Target, a DUF7667 family protein from Bacillales (possibly one domain of it): MYVVHRVAELLVLSQHRPLTEHEQKEWRESEQFLINREWNLAKLKNFSEMAHMTDDTEWQHEICEKLERMEEAQ

Starting antibody, heavy-chain and light-chain variable domains, each numbered straight through from its first residue: VH: EVQLQQSGPELVKPGASVKISCKASGYNFTVNNINWVKQSHGKSLEWIGDIFPGEDVTSYNQKFKARATLTVDKSSSTAYMELRSLTSEDSAVYYCVKVEYYGLGPRITDVWGTGTTVTVSS VL: DIVMTQSPASLAVSLGQRATISCRASKSLDEEDVIFLHWYQQKPGQPPKLLIYLVSNLESGVPVRFSGSGSGTDFTLNIHPVEEEDVATYYCQHVSLYLVTFGSGTKLEIK

In silico complex, binder last:
């Protein structure tokens, strides 16, 4: 996942110098994307449990498709 | 400057549908969840659902799940909320909201859209 | 599902005094490592504006006379000293993986 690699690069740079304004914007955007992604992954996992408990096969397939899309975006 | 510009007022009949747009500017549209919130009569607030434009992931308040559909058009940085089978109880102001989560960097506050008034006349 | 109960529904406070607004969760939030409980201010004709996030953190640009606290089921927003510009309706919000819920609102007026 290139976003994770970019965050790692910015962390290393920040240990040696203050980040530029552009790098700070990159950091903020990358950080928000990762936080939102992890939050939405956790939501899908919880809804997967709910769909399984209610035997809602159509909902189960929708959730699986969304999870696969998120893994491919990595 | 982050802005969420919503479509104008809607006057609709019971049983019809409405589709509200929310055009985002000033930030990377794919990065943050967009939430939709209903405000009835200028008082109570209800969360309808959210969408993550980066990966097109939606979640809904079960109260609205059968009647609401959230979508995005990434090419125009626009989020949409469709609400079907309208009744007079759906008369409200509807907001889109860009939600910012706290991380290690400086927080940018949540940004609320301009609001869209929907009136369902019987 | 967690229900947020907000009280009082309305509150009249003299300038310079303390306003205390309560928000109660239907079950304890102590098991959450991060409690996504927020406070919003809404003035007439405007969308809500974030004041306090994660129980007690002041949003940028919000005066220090606003403060938030709480744990378990009980959360409060304090305004001290109350100023004329604080006339508004205040809402608490809880965010979970299943649902976003709002309190019913507290209308603050100056006496």
């Amino acid at each position: 996942m290139y976003v994770v690699h970019r965050v790692a690069e910015l962390l290393v740079l920040s240990q040696h110098r203050p980040l530029t304004e552009h790098e700070q914007k990159e950091w903020r955007e990358s950080e928000q994307f990762l936080i939102n992604r992890e939050w939405n992954l956790a939501k899908l996992k919880n809804f997967s449990e709910m769909a399984h408990m209610t035997d809602d096969t159509e909902w189960q397939h929708e959730i699986c498709e969304k999870l696969e899309r998120m893994e491919e975006a990595q | 400057e982050v802005q969420l510009q919503q479509s104008g007022p809607e006057l609709v009949k019971p049983g019809a549908s409405v589709k509200i747009s929310c055009k985002a500017s000033g930030y990377n549209f794919t990065v943050n969840n967009i939430n939709w919130v209903k405000q009835s009569h200028g008082k109570s607030l209800e969360w309808i659902g959210d969408i993550f434009p980066g990966e097109d992931v939606t979640s809904y308040n079960q109260k609205f799940k059968a009647r609401a559909t959230l979508t995005v058009d990434k090419s125009s940085s626009t989020a949409y909320m469709e609400l079907r089978s309208l009744t007079s109880e759906d008369s409200a102001v509807y907001y889109c909201v860009k939600v910012e989560y706290y991380g290690l960097g400086p927080r940018i506050t949540d940004v609320w859209g301009t609001g869209t008034t929907v009136t369902v006349s019987s | 599902d967690i229900v947020m109960t907000q009280s009082p529904a309305s509150l009249a406070v003299s300038l310079g005094q303390r306003a205390t607004i309560s928000c109660r969760a239907s079950k304890s939030l102590d098991e959450e490592d991060v409690i996504f409980l927020h406070w919003y201010q809404q003035k007439p004709g405007q969308p809500p504006k974030l004041l306090i996030y994660l129980v007690s953190n002041l949003e940028s640009g919000v005066p220090v006379r606003f403060s938030g606290s709480g744990s378990g089921t009980d959360f409060t927003l304090n305004i001290h000293p109350v100023e004329e510009e604080d006339v508004a309706t205040y809402y608490c919000q809880h965010v979970s993986l299943y649902l976003v819920t709002f309190g019913s609102g507290t209308k603050l007026e100056i006496k």

The complexes described here are computer models, and every verdict on binding is computed from them too; nothing has been measured in a lab.

## Heavy-chain F52T

Heavy-chain F52 sits in CDR-H2, packed against the target's F33, N36, R37 and N40. The mutation F52T swaps its aromatic ring for a small polar side chain.

Bottom line on F52T: poorer binding, by prediction. The current lead stays as it was. The model gives no interface clear enough to show what T52 touches. Threonine probably offers too little surface to replace the ring against F33.

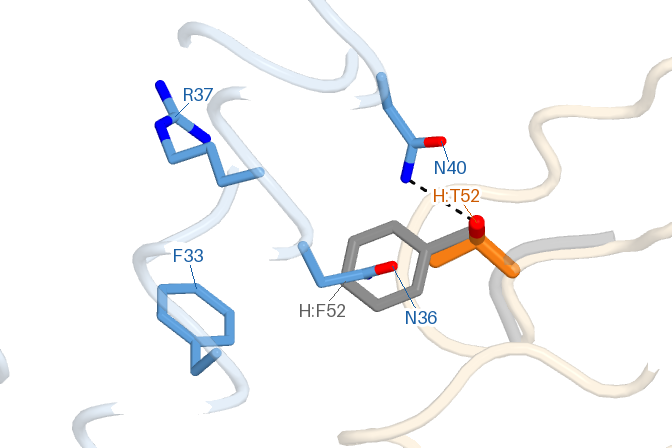
Heavy-chain F52T, with the old side chain in gray, the new one in orange and target residues F33, N36, R37 and N40 in blue. Throughout, dashed lines are the polar contacts of just the one model drawn; the description keeps to bonds found in a majority of the models.

## Heavy-chain S59Y and L104F, light-chain F36I and L97M

Four mutations arrive together. Heavy-chain S59 (CDR-H2) hydrogen-bonds to target K43, and L104 (CDR-H3) makes a backbone hydrogen bond to target E31. Light-chain F36 (CDR-L1) packs on target W39, while L97 (CDR-L3) packs on W39, A42, K43 and N46.

For the binder carrying all four, association with the target is predicted to be disfavored relative to the current lead, so none is kept. The new contacts can't be read with confidence. Losing the F36 ring beside W39 may hurt, but the four effects can't be separated.

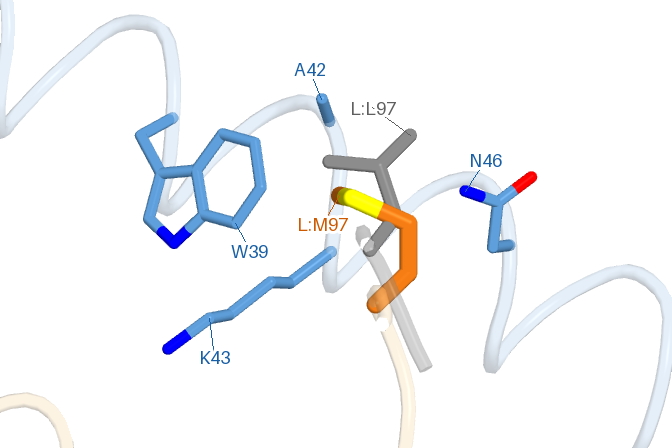
Light-chain L97M, with target residues W39, A42, K43 and N46.

## Heavy-chain D50S and L104Y

Heavy-chain D50, in CDR-H2, forms a salt bridge with target K43. D50S removes its charge. L104Y puts a larger aromatic residue in CDR-H3, where L104 makes its backbone hydrogen bond to target E31.

Record for D50S with L104Y. Predicted outcome: loss of affinity. The lead is unchanged. No trustworthy new contacts emerge, but serine can't form a salt bridge with K43, which is a likely part of the cost.

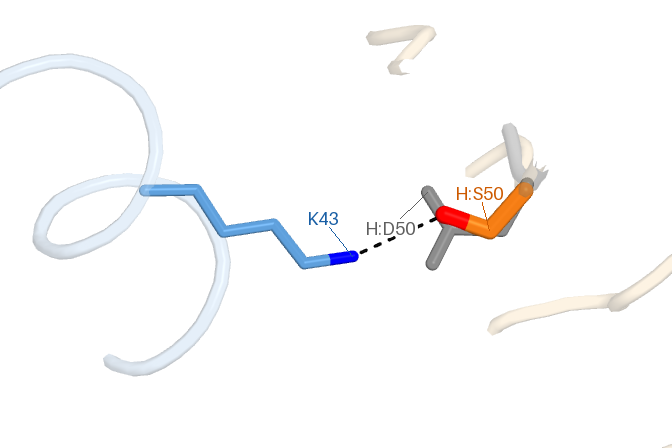
Heavy-chain D50S, with target residue K43.

## Heavy-chain S59R

Back to S59 in CDR-H2, this time alone. The small serine hydrogen-bonds to target K43, and S59R replaces it with a long, positively charged side chain.

My guess, following the prediction, is that S59R weakens binding badly. It is dropped. The model doesn't settle on a clear interface, but the likely problem is simple: arginine brings positive charge, and bulk, to a spot beside a lysine.

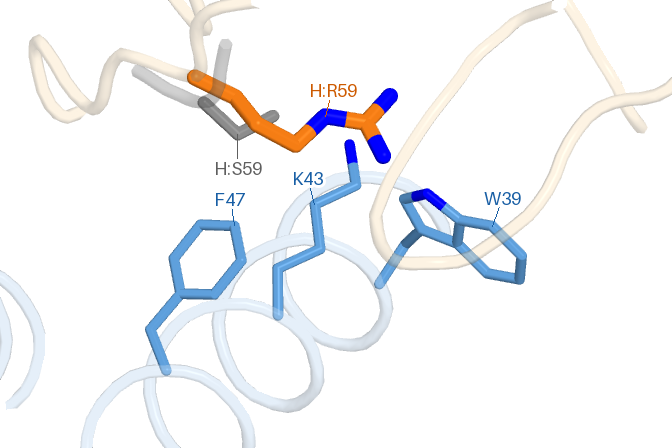
Heavy-chain S59R, with target residues W39, K43 and F47.

## Heavy-chain G103T and light-chain F36S

Heavy-chain G103, in CDR-H3, only brushes target E31 and I35, and G103T gives it a side chain. Light-chain F36S replaces the CDR-L1 ring that packs on target W39 with a small polar group.

In this variant, recognition of the target is predicted to be poorer, and the lead stands. The new contacts are unresolved. Serine can't cover W39 as phenylalanine does, which may contribute, though G103T could matter as well.

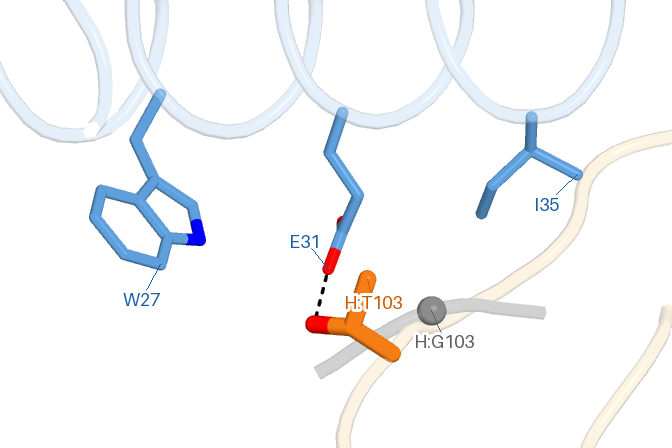
Heavy-chain G103T, with target residues W27, E31 and I35.

## Heavy-chain D50L

D50L tests the CDR-H2 aspartate by itself. D50 has its salt bridge to target K43; leucine is similar in size but greasy and uncharged.

The complex between the target and the D50L variant is predicted to bind much less tightly than the current lead, so D50 stays. No reliable contacts can be listed for L50. The plainest inference is that K43 loses its partner and faces a hydrophobic side chain instead.

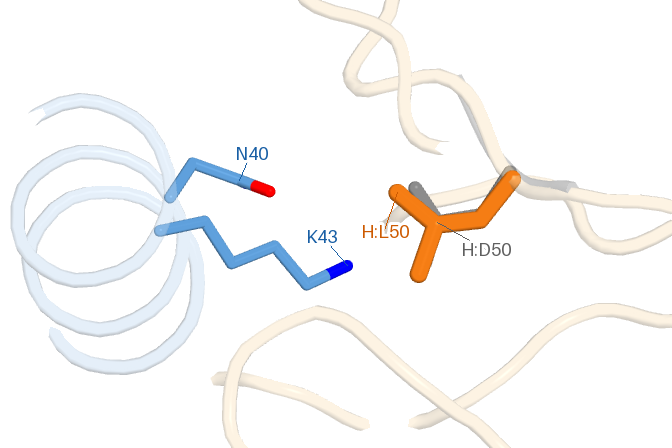
Heavy-chain D50L, laid onto the earlier design's pose, with target residues N40 and K43.

## Heavy-chain S59R and Y102F, light-chain V95L and Y98V

S59R returns, in company. Heavy-chain Y102 (CDR-H3) lies near target Q32 and I35, and light-chain V95 (CDR-L3) near W39. Light-chain Y98 (CDR-L3) packs on target N46, F47 and M50, and Y98V trims it to a small aliphatic residue.

Bottom line on the four mutations: much poorer predicted binding, and none is carried forward. The interface is again too uncertain to read. S59R fared just as badly alone, so its charge near K43 is a reasonable suspect; the other three remain untested individually.

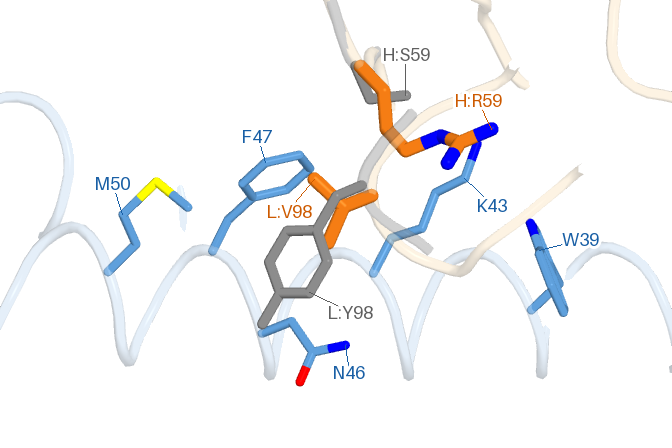
Light-chain Y98V and heavy-chain S59R, laid onto the earlier design's pose, with target residues W39, K43, N46, F47 and M50.

## Heavy-chain V31T, N33W, T58L and G105F

In CDR-H1, heavy-chain V31 packs on target E29, Q32 and F33, while N33 hydrogen-bonds to N40 and, through its backbone, to N36. T58 (CDR-H2) hydrogen-bonds to target K66, and G105 (CDR-H3) lies near E31. All four change, two of them to large aromatics.

For the binder carrying them, association with the target is predicted to be strongly disfavored relative to the current lead, which is kept. No clear contacts replace the old ones. Bulky tryptophan may not fit where compact N33 met two asparagines, but the set can't be untangled.

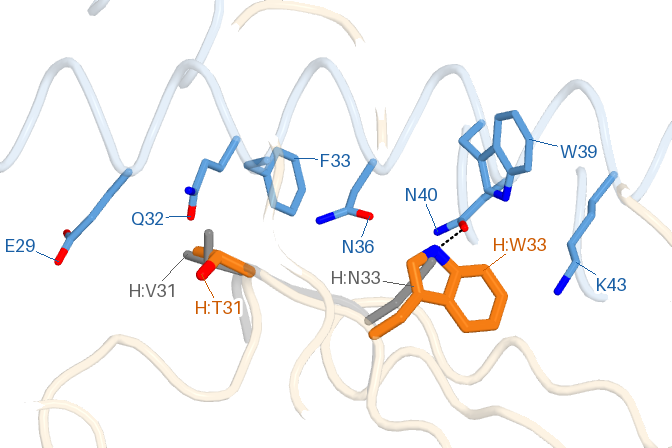
Heavy-chain N33W and V31T, with target residues E29, Q32, F33, N36, W39, N40 and K43.

## Heavy-chain N33D and F52W, light-chain E31D and Y98I

N33D adds a negative charge where N33 hydrogen-bonds to target N36 and N40. F52W enlarges the ring packed on F33, N36, R37 and N40. Light-chain E31 (CDR-L1) has no steady target contact, and Y98I replaces the tyrosine packed on N46, F47 and M50.

Record for this set. Predicted outcome: gain of affinity. All four mutations are carried forward in a new lead. D33 and W52 keep the contacts of the residues they replace, while I98 holds only F47. Tryptophan's larger aromatic surface may help, but no single mutation can claim the gain.

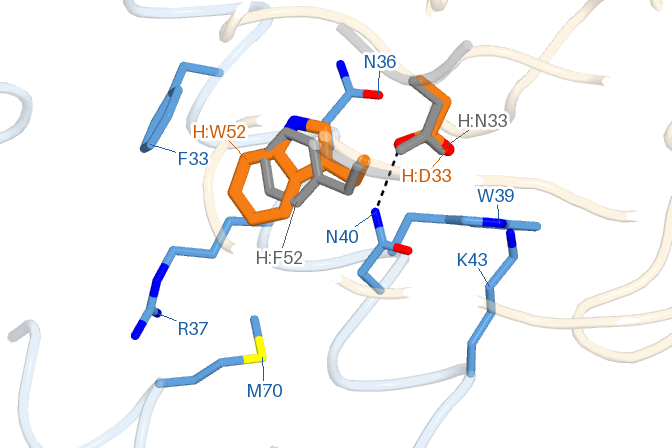
Heavy-chain F52W and N33D, with target residues F33, N36, R37, W39, N40, K43 and M70.

## Heavy-chain V31E, D33G and E100D, light-chain I98R

V31E puts charge where heavy-chain V31 packs on target E29, Q32 and F33. D33G deletes the side chain that hydrogen-bonds to N40. E100D shortens a CDR-H3 residue near Q32, and light-chain I98R replaces the isoleucine packed on F47.

My guess, from the prediction, is that the combination weakens binding a great deal. The current lead is retained. The new contacts are unclear, though a glutamate near the target's own E29 would be expected to meet repulsion.

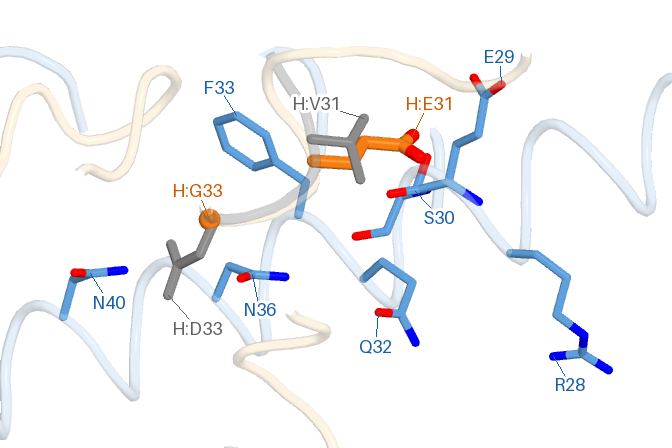
Heavy-chain V31E and D33G, laid onto the earlier design's pose, with target residues R28, E29, S30, Q32, F33, N36 and N40.

## Heavy-chain N28D, E55D and S59Y, light-chain S96V

Heavy-chain E55, in CDR-H2, forms a salt bridge with target R37, packs on M70 and makes a backbone hydrogen bond to K66. E55D keeps the charge on a shorter side chain. N28 (CDR-H1) lies near target E29, S59 hydrogen-bonds to K43 and packs on F47, and light-chain S96 (CDR-L3) sits near W39.

In this variant, recognition of the target is predicted to be much poorer, and no mutation is kept. Its contacts can't be read. Aspartate may reach R37 less well, and N28D places negative charge near E29, but the blame can't be divided.

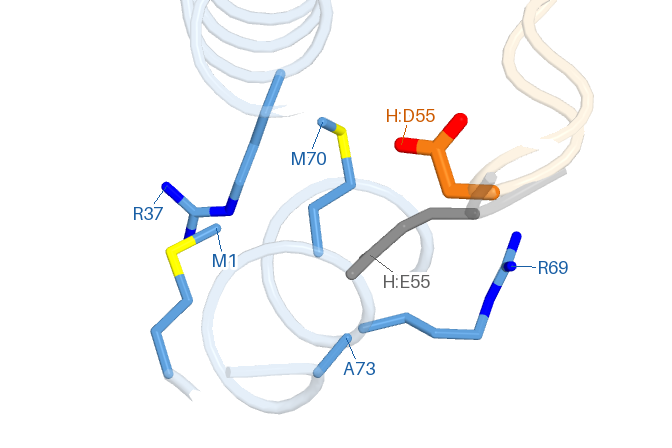
Heavy-chain E55D, with target residues M1, R37, R69, M70 and A73.

## Heavy-chain V57G

Heavy-chain V57 sits in CDR-H2, packed against target N40, L44, K66 and M70. V57G removes its side chain entirely.

The complex between the target and the V57G variant is predicted to bind less tightly than the current lead, so V57 remains. G57 only grazes N40. Some contacts appear elsewhere, including a hydrogen bond from T58 to K66, but they evidently don't compensate for the lost hydrophobic surface beside L44 and M70.

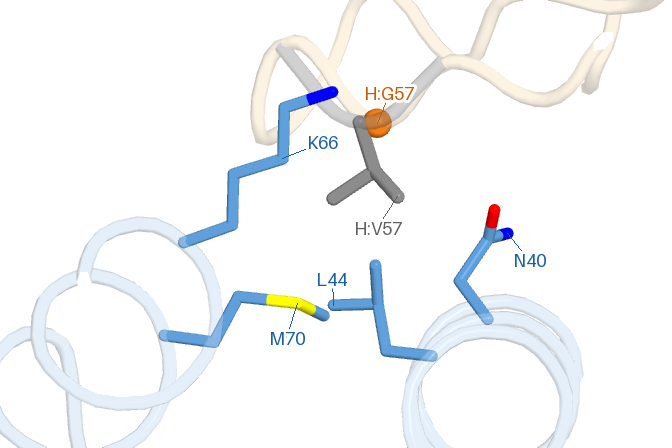
Heavy-chain V57G, with target residues N40, L44, K66 and M70.

## Heavy-chain D33S

Heavy-chain D33, in CDR-H1, hydrogen-bonds to target N40 and, through its backbone, to N36. D33S swaps the acid for a small, neutral polar residue.

Bottom line on D33S: predicted binding is about the same. The lead keeps D33. S33 retains the backbone hydrogen bond to N36 but loses the one to N40, while heavy-chain E100 now packs on Q32. That gain may offset the loss.

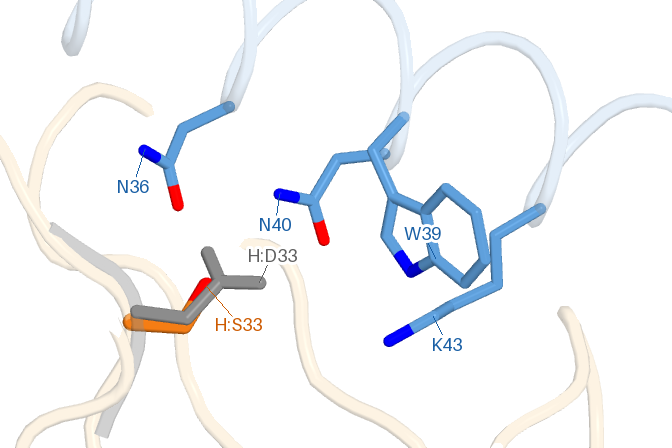
Heavy-chain D33S, with target residues N36, W39, N40 and K43.

## Heavy-chain D50A and V57E

Two CDR-H2 positions change at once. D50A removes the acid that pairs with target K43, and V57E puts a charged side chain where V57 packs on N40, L44, K66 and M70.

For the binder carrying both, association with the target is predicted to be disfavored relative to the current lead, which stays. A50 merely skims K43. E57 gains a salt bridge with target R69 but gives up N40 and L44. One new salt bridge probably doesn't repay the loss of another plus hydrophobic packing.

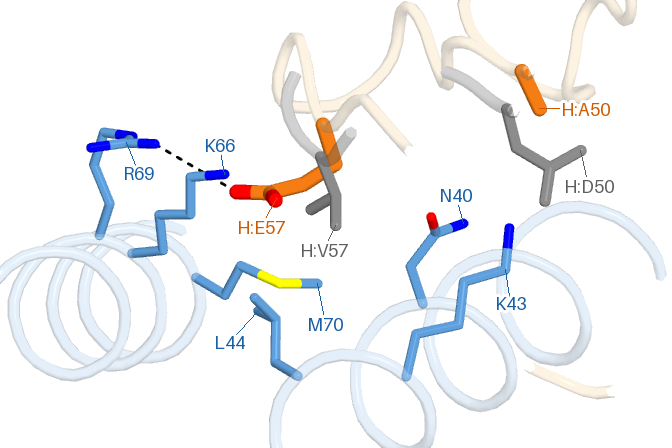
Heavy-chain V57E and D50A, with target residues N40, K43, L44, K66, R69 and M70.

## Heavy-chain D50N, D56A and G105F, light-chain S96G

D50N keeps the shape of D50 but not the charge that meets target K43. Heavy-chain D56 (CDR-H2) makes a backbone hydrogen bond to K66. G105 (CDR-H3) has no steady target contact, and light-chain S96 sits near W39.

Record for these four mutations. Predicted outcome: loss of affinity, with nothing carried forward. N50 stays near N40 and K43 without a salt bridge. A56 keeps its backbone hydrogen bond, and F105 packs on target R28. The missing charge at position 50 is the likeliest weakness, though not an isolated one.

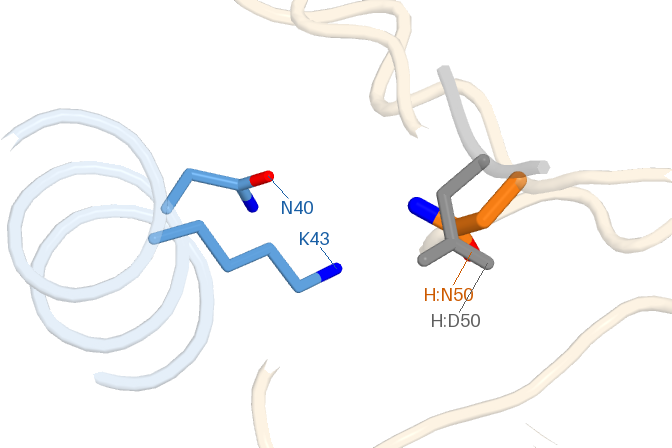
Heavy-chain D50N, with target residues N40 and K43.

## Heavy-chain Y101N

Heavy-chain Y101, in CDR-H3, packs on target I35, N36 and W39 and makes a backbone hydrogen bond to Q32. Y101N trades the large ring for a compact polar side chain.

My guess, in line with the prediction, is that Y101N strengthens binding. It joins the lead. N101 packs on and hydrogen-bonds to N36, and heavy-chain D33 and R107 also gain hydrogen bonds there. A small polar residue may suit this asparagine better, though the contacts don't fully explain why losing I35 and W39 costs so little.

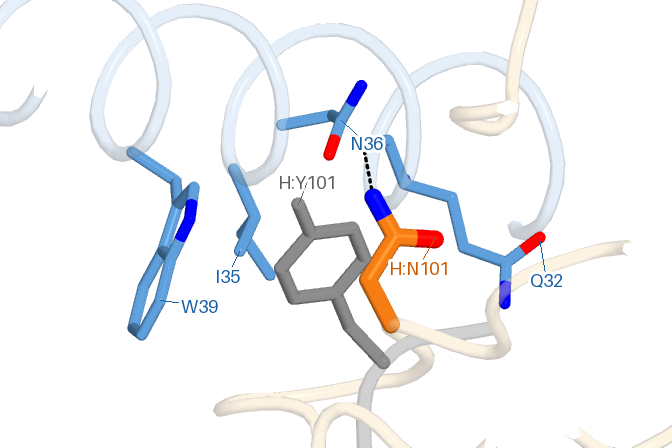
Heavy-chain Y101N, with target residues Q32, I35, N36 and W39.

## Heavy-chain N32S and light-chain L97R

Heavy-chain N32, in CDR-H1, lies near target Q32 and N36, and N32S shortens it. Light-chain L97, in CDR-L3, packs on W39, A42 and K43, and L97R makes it long and positively charged.

In this variant, recognition of the target is predicted to be better, and both mutations enter the lead. R97 keeps the leucine's contacts and adds N46, while heavy-chain T30 now packs on F33. Arginine's length may outweigh its like charge near K43, but N32S could share the credit.

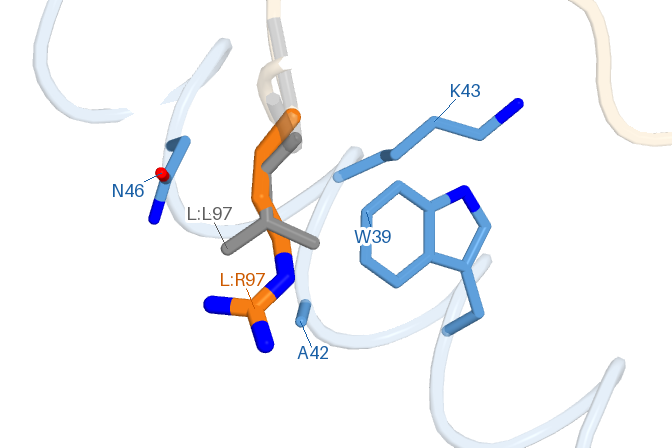
Light-chain L97R, with target residues W39, A42, K43 and N46.

## Heavy-chain W52F, T58I and G105T, light-chain R97L

W52F shrinks the CDR-H2 ring packed on target F33, N36, R37 and N40, and R97L restores leucine where R97 packs on W39, A42, K43 and N46. Heavy-chain T58 has no steady target contact, and G105 lies near I35.

The complex between the target and this variant is predicted to bind less tightly than the current lead, which keeps W52 and R97. F52 touches the same four residues, while L97 loses N46. Less surface at both positions may explain the drop, but the mutations aren't separated.

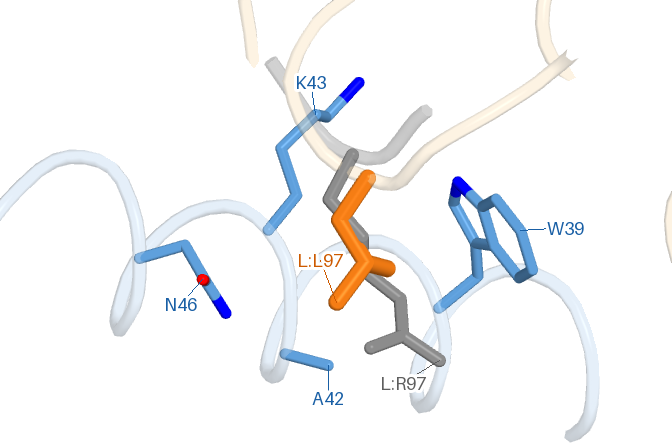
Light-chain R97L, with target residues W39, A42, K43 and N46.

## The final design

The best design overall is the lead that emerges from N32S with L97R. It is predicted to bind far better than the start, and differs from it by heavy-chain N32S, N33D, F52W and Y101N and light-chain E31D, L97R and Y98I: VH: EVQLQQSGPELVKPGASVKISCKASGYNFTVSDINWVKQSHGKSLEWIGDIWPGEDVTSYNQKFKARATLTVDKSSSTAYMELRSLTSEDSAVYYCVKVENYGLGPRITDVWGTGTTVTVSS VL: DIVMTQSPASLAVSLGQRATISCRASKSLDDEDVIFLHWYQQKPGQPPKLLIYLVSNLESGVPVRFSGSGSGTDFTLNIHPVEEEDVATYYCQHVSRILVTFGSGTKLEIK

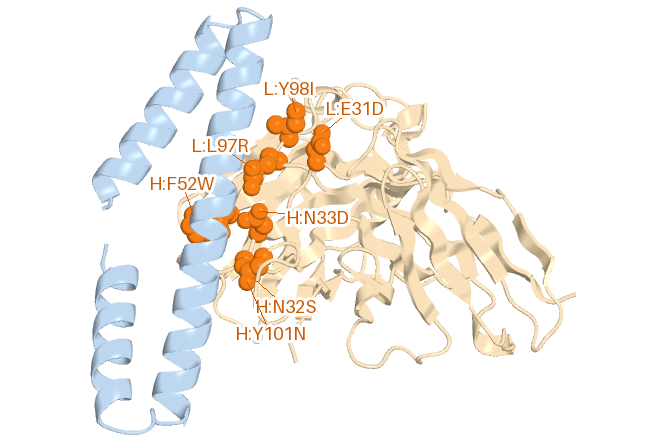
The whole final complex, with the target in pale blue, the binder in pale orange and the side chains that differ from the start as orange spheres.

## What this target wants from a binder

The predictions favor a heavy-chain CDR-H2 that combines charge, an aromatic ring and modest hydrophobic bulk. Position 50 wants an acid facing target K43: leucine fails alone, and serine, alanine and asparagine all fail in company. Position 52 wants an aromatic against F33, N36, R37 and N40; threonine fails alone, while tryptophan's edge over phenylalanine rests on grouped changes. Position 57 wants a compact hydrophobic, since glycine loses ground alone and glutamate does in a pair. Position 59 should stay small: arginine is sharply worse alone, and tyrosine appears only in losing sets.

Elsewhere, asparagine is favored over tyrosine at heavy-chain 101, facing N36. Position 33 accepts aspartate or serine about equally, while tryptophan and glycine appear only in much weaker sets. Glutamate at 55, bridging to R37, is worth keeping, though its one replacement was never tested alone.

On the light chain, the evidence is all from groups. It leans toward phenylalanine at 36 against W39, arginine at 97 along W39 and K43, and isoleucine at 98 near F47. Above all, avoid losing the acid opposite K43 or adding positive charge at heavy-chain 59.